Scientist: The target is the Type I restriction modification DNA specificity domain-containing protein from Geobacteraceae.

Target sequence: MLRNTPTIEMGQAVTSSNSWKGAGYAMTIKIVRIQDCADVRPGFSAKSAIVNDPEGTLQVIAAQHITKGEPYRYIEEHSLLISPPKFYEKYLVIAGDILFMSRGINNYAVLVESVPNPAIAPLTFFIIRPKENVLSGYLAWCLNQEMMKAKLNEIRAGAGTPMIPSSSFREISIPLPPLATQKRIAELGRLQMLEKQLLQQLTDATDQLHKAIGKILLSNSIHHKE

Starting binder: MGKKDKLDKNEKKLKKIKKKLRKAPDGDDDLIDVIEDLFDFAEDIYDRIMDIRLKMIKKFFDDEDEKKEIKKREKRYKRIMKYKRRIFRDLKK

In silico complex, binder last:
Amino acid sequence: MLRNTPTIEMGQAVTSSNSWKGAGYAMTIKIVRIQDCADVRPGFSAKSAIVNDPEGTLQVIAAQHITKGEPYRYIEEHSLLISPPKFYEKYLVIAGDILFMSRGINNYAVLVESVPNPAIAPLTFFIIRPKENVLSGYLAWCLNQEMMKAKLNEIRAGAGTPMIPSSSFREISIPLPPLATQKRIAELGRLQMLEKQLLQQLTDATDQLHKAIGKILLSNSIHHKE
Amino acid sequence: MGKKDKLDKNEKKLKKIKKKLRKAPDGDDDLIDVIEDLFDFAEDIYDRIMDIRLKMIKKFFDDEDEKKEIKKREKRYKRIMKYKRRIFRDLKK
């Protein structure tokens, strides 16, 4: 625990090297490794394509269920059930977890808002569970920032099927502000995602409106010309 | 009901409207209804976007000039939609 003034630490003697000291209320930000603020576990390894089993009792949250830029909320269309593999408990996903797409070149974090119980995630994901004093919304937001994208590009491995190595991922440093600041950032991030989703819906609806108007006006022009 | 739940409902509504648009014959009265539904849907979504933007400004920035600008943009959008709807109705008659 830092004393009364949080300080951003660079792994050497503590100086306020990362602190901002503008004209006012300077706040130093603690820097931590991901492994120090969250439990990071790999998803389960399936030997073959995951196929729905009507008799299955264990939900799988698969890559096709996840959308970059949106938190995950289970819907009935996502139903994908299997018979529980041995030791499935180590792959459990619960609300408040973060699913991180570790495969491919587009790596991103999705906050889990709801899932059935029990549910697991496959090897495509890291299952990230924040520790005490770390808000899930803040951590997910942080993992999706441009600075994080640059760090992920530095550690991505594999020429054929690129992936983020778990050991390198855990060592990435992130800022960890006080919980009050985390809460404000998480709320801002949630509103930004919602705004973007609504803008996409508006663009799509506007395009459809223009298409429909054109369709009917051209049809009327053909039949009522002159 | 949370904002996320409302968003999912809007996605389903838009999907239904798009399905009707793909199936409607040219010049069909059902296509006219789809166009009116799309006008209404777009205006509702724009209102929701403005509400989100106002919430962000109020909660994080507390800037009265930006709040006024947001509301001015909302009125301008609605005026444009009113004109588009009026022109469409005039041309269709």

All structures and binding effects here are predicted, not measured.

What does E11D+K18N+F41Y+R53S do to the binder?

Colleague: It is strongly disfavored by the calculation, and no reliable complex emerges. In the parent sequence, K18 and R53 form salt bridges with target D204 and E195, F41 rests on target A205, and E11 sits near the like-charged target E70. Removing both bridges may be costly, but no edit is isolated.

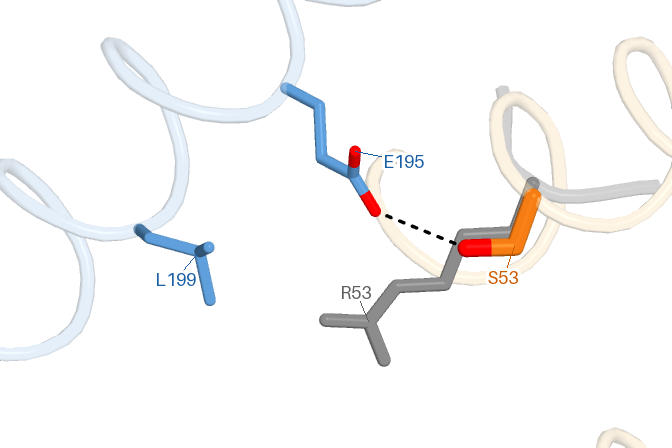
R53S near target E195 and L199, with the old side chain gray, the new one orange and target residues blue. These views use one predicted model apiece and draw its polar contacts as dashes; a bond that most other predictions lack is treated as absent in the text.

Scientist: And L7F+L21R+M56Q+F60Y?

Colleague: This is predicted to diminish binding sharply, leaving no dependable pose. Originally, L7 meets target L194 and L198, L21 meets target A212, and M56 and F60 share target L188. Adding charge or polarity to these oily contacts plausibly weakens them.

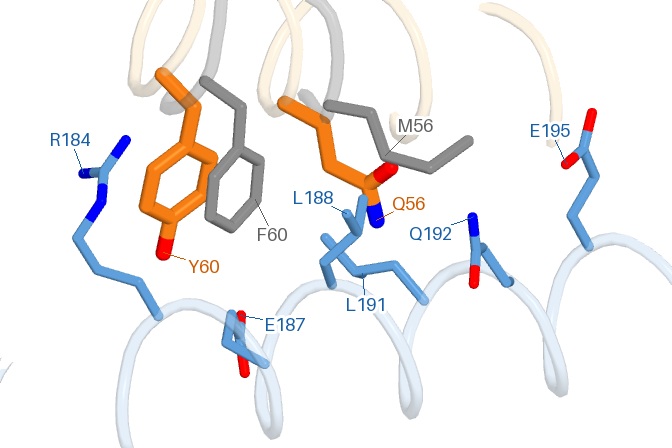
M56Q+F60Y laid onto the parent's pose, near target R184, E187, L188 and L191.

Scientist: How about D26F+I45L+F60Q+F88I?

Colleague: The modelled interface deteriorates. In the binder's loop, F26 cannot keep the aspartate's salt bridge to target K215. L45 trades target L198 for Q201, and Q60 retains only target L188, losing R184 and E187. I88 still touches target I213. Any of the losses could contribute.

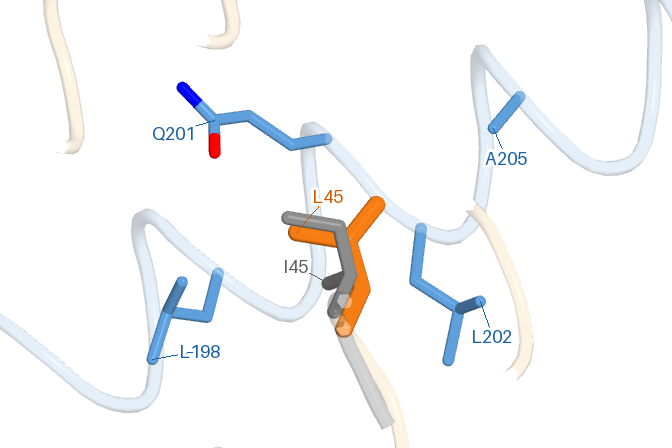
I45L among target L198, Q201, L202 and A205.

Scientist: What about R22K?

Colleague: The calculation is essentially neutral, so the parent sequence stays. Neither side chain at this first-helix position steadily touches the target, and the charge is conserved.

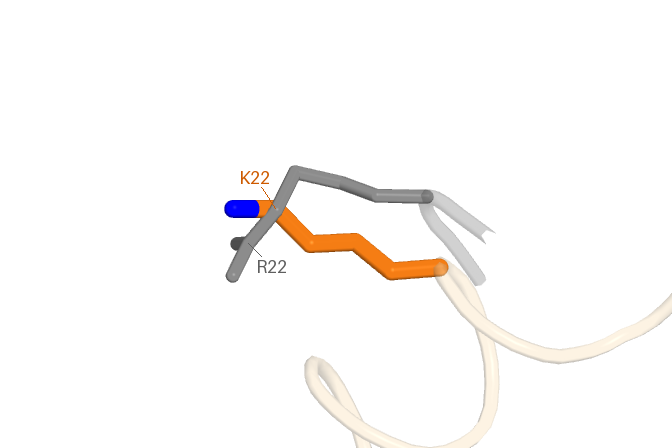
R22K, with no target residue close enough to draw.

Scientist: What happens with K4D+L38Y?

Colleague: That pair is expected to hurt. D4 gains a salt bridge with target R73 but approaches the like-charged target E113. In the second helix, Y38 keeps target Q208 and L209 and adds A205. Its larger, more polar ring may fit less well, though the edits cannot be separated.

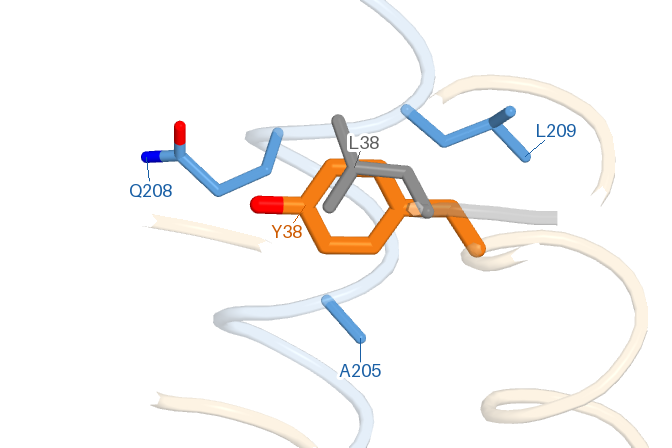
L38Y beside target A205, Q208 and L209.

Scientist: And K3E+A24G+F39Y+I49W?

Colleague: It is computed to be unfavorable. E3 gains a salt bridge to target R190, but G24 loses a backbone hydrogen bond to target K215, and Y39 loses target I213. W49 hydrogen-bonds to the backbone of target E195 while giving up L202. The new polar contacts apparently fail to compensate.

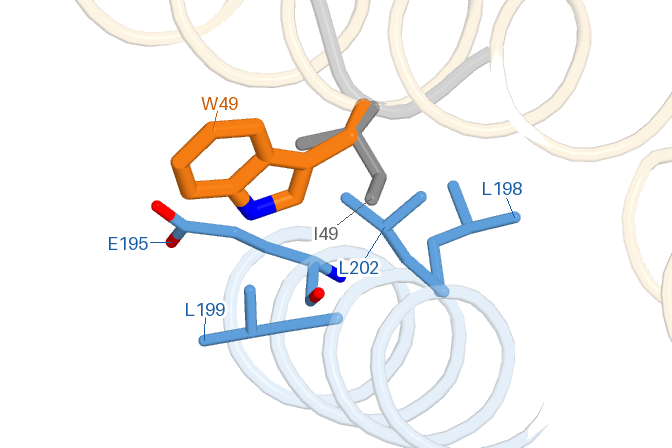
I49W among target E195, L198, L199 and L202.

Scientist: What does R53K do?

Colleague: It is predicted to diminish binding. K53, in the second helix, still forms a salt bridge with target E195, so charge alone seems insufficient. Arginine's longer reach and multiple hydrogen-bond donors may suit that glutamate better.

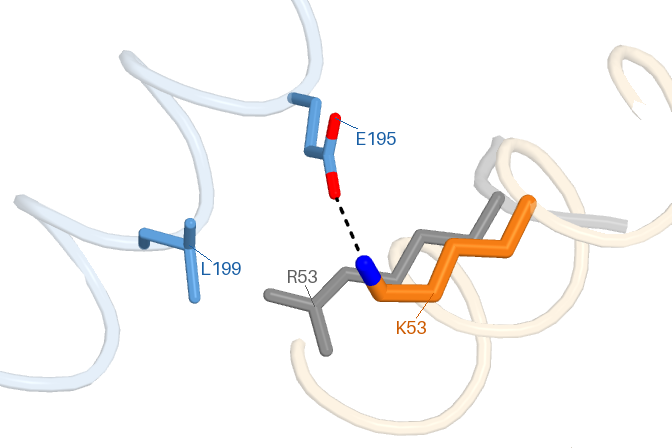
R53K near target E195 and L199.

Scientist: How does L7N+L14F fare?

Colleague: It is favored by the calculation and becomes the parent sequence. Both edits lie in the first helix. N7 only grazes target L194, Q197 and L198, which leucine packed against, while F14 keeps target D204 and A205. The ring may cover that surface better, but neither edit can be credited alone.

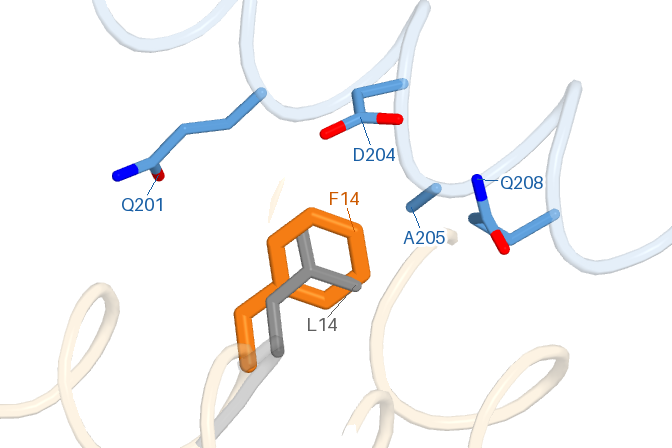
L14F near target Q201, D204, A205 and Q208.

Scientist: What about A42S+I45F+M56R+F88M?

Colleague: The modelled interface deteriorates severely, with no trustworthy placement of the binder. In the parent sequence, A42 brushes target L202, I45 lies against target L198 and L202, and M56 and F88 also make hydrophobic contacts. Crowding at 45 or charge at 56 could be responsible.

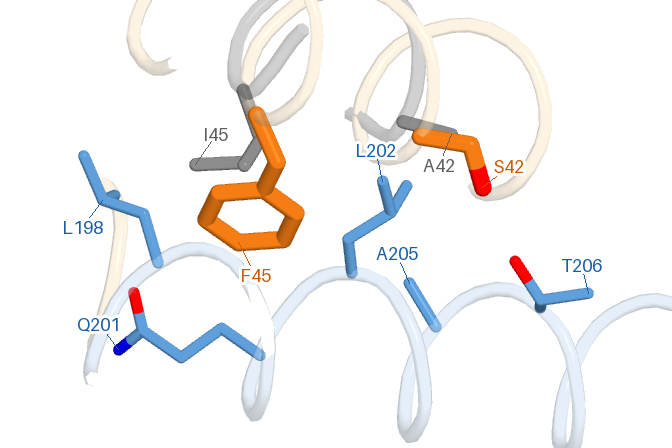
I45F+A42S near target L198, Q201, L202, A205 and T206.

Scientist: And R53N?

Colleague: It is expected to hurt. Short, neutral asparagine hardly reaches target E195, and the salt bridge disappears. Together with the lysine variant, this suggests that both charge and shape matter here.

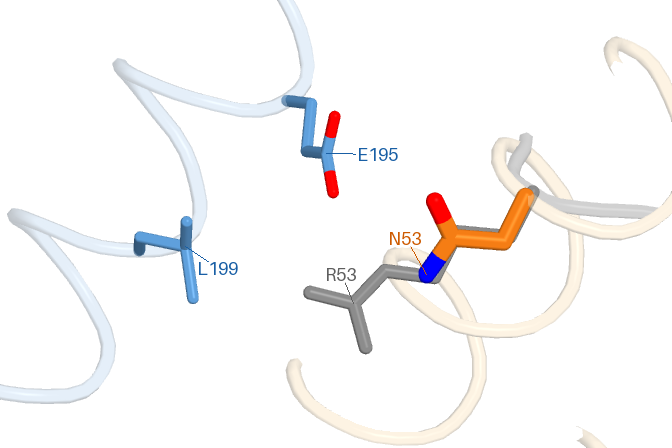
R53N near target E195 and L199.

Scientist: What comes of I32L+F41W?

Colleague: The pair is disfavored by the calculation. L32 and W41 keep their respective partners, target I216 and A205, but binder K18 loses its salt bridge to target D204. The bulkier tryptophan might disturb nearby packing, although the contacts do not establish that.

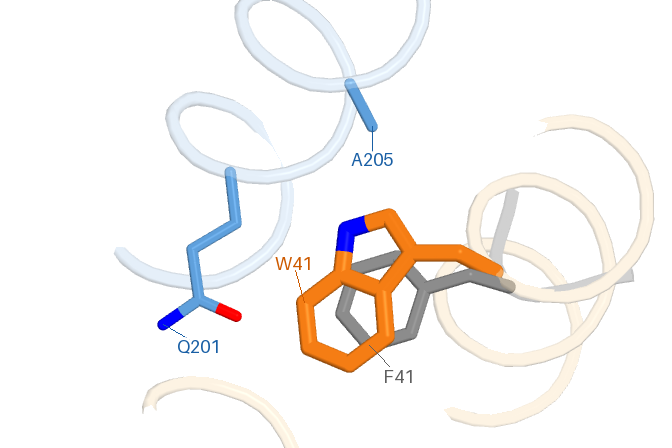
F41W beside target Q201 and A205.

Scientist: How about I52V?

Colleague: It is predicted to boost binding and joins the parent sequence. Valine, one carbon smaller, touches the same target L191, L194 and E195 from the second helix. It may fit more comfortably, but the contacts offer no clear explanation.

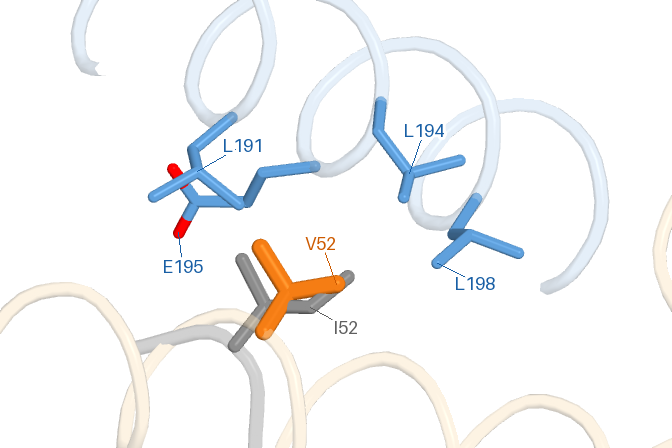
I52V among target L191, L194, E195 and L198.

Scientist: What does D28E+M56K do?

Colleague: It is computed to be unfavorable. E28 leans more closely on target I216, while K56 gains a salt bridge with target E195 but loses L188. The variants carrying glutamine or arginine at 56 are also disfavored, which suggests a nonpolar preference, though all include other edits.

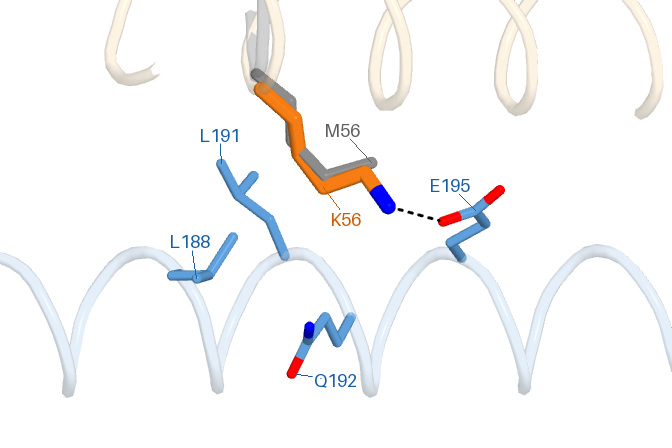
M56K among target L188, L191, Q192 and E195.

Scientist: And L38N?

Colleague: This is expected to hurt greatly, and no credible complex is predicted. The leucine lies against target Q208 and L209 at the heart of the interface. Asparagine would probably bury a polar amide there and leave a gap.

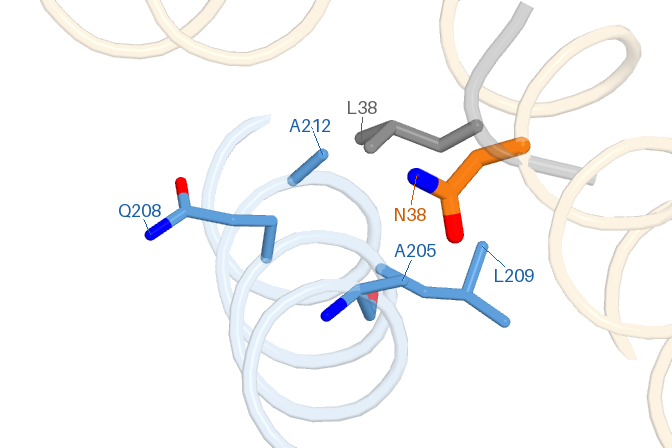
L38N near target A205, Q208, L209 and A212.

Scientist: What about K4E+D8K+F39G+L91I?

Colleague: The modelled interface improves, and all these edits are carried forward. E4 still touches target R73, but the salt bridges from K4 to target E113 and D8 to target R73 vanish. G39 gives up target L209 and I213, while I91 keeps target L217. Elsewhere, binder I35 gains target L209, and binder D28 hydrogen-bonds to target S219. Removing the ring at 39 may let the helices settle differently, but no edit is isolated.

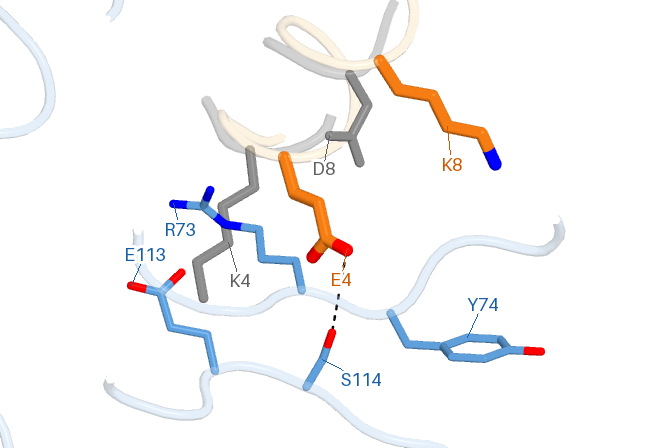
K4E+D8K near target R73, Y74, E113 and S114.

Scientist: Which design is best overall?

Colleague: The one carrying K4E+L7N+D8K+L14F+F39G+I52V+L91I. It is strongly favored over the start by the calculation, and its interface is confidently predicted.

Final binder: MGKEDKNKKNEKKFKKIKKKLRKAPDGDDDLIDVIEDLGDFAEDIYDRIMDVRLKMIKKFFDDEDEKKEIKKREKRYKRIMKYKRRIFRDIKK

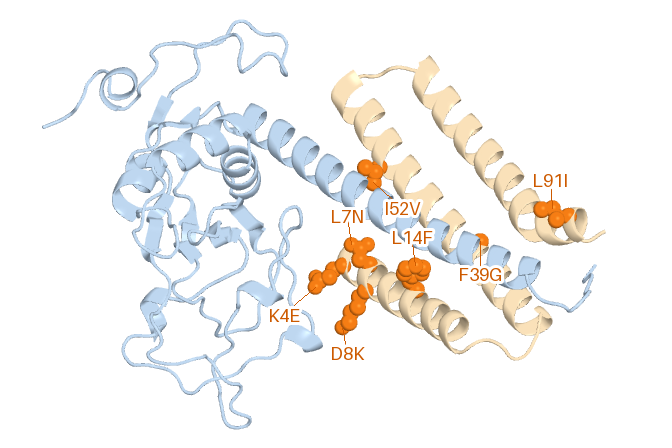
The final complex, with the target pale blue, the binder pale orange and side chains that differ from the start as orange spheres.

Scientist: What does this target want from a binder?

Colleague: The predictions favor a long hydrophobic stripe against the target helix running from R184 to L217. The binder's second helix supplies most of it: L31, I32 and I35 around target I216, L38 on L209, F41 on A205, I45 and I49 on L198 and L202, V52 and M56 on L191, and F60 on L188. Binder F14 flanks the stripe at target A205, while F88 and I91 cover target L217.

Single edits give the clearest guidance, favoring leucine over asparagine at 38, valine over isoleucine at 52, and arginine at 53 facing target E195. Combined edits suggest, less firmly, avoiding polar residues at 56 and 60 and extra bulk at 38, 41, 45 and 49. Large hydrophobic side chains appear dispensable at 7 and 39, and a new salt bridge is no guarantee of better predicted binding.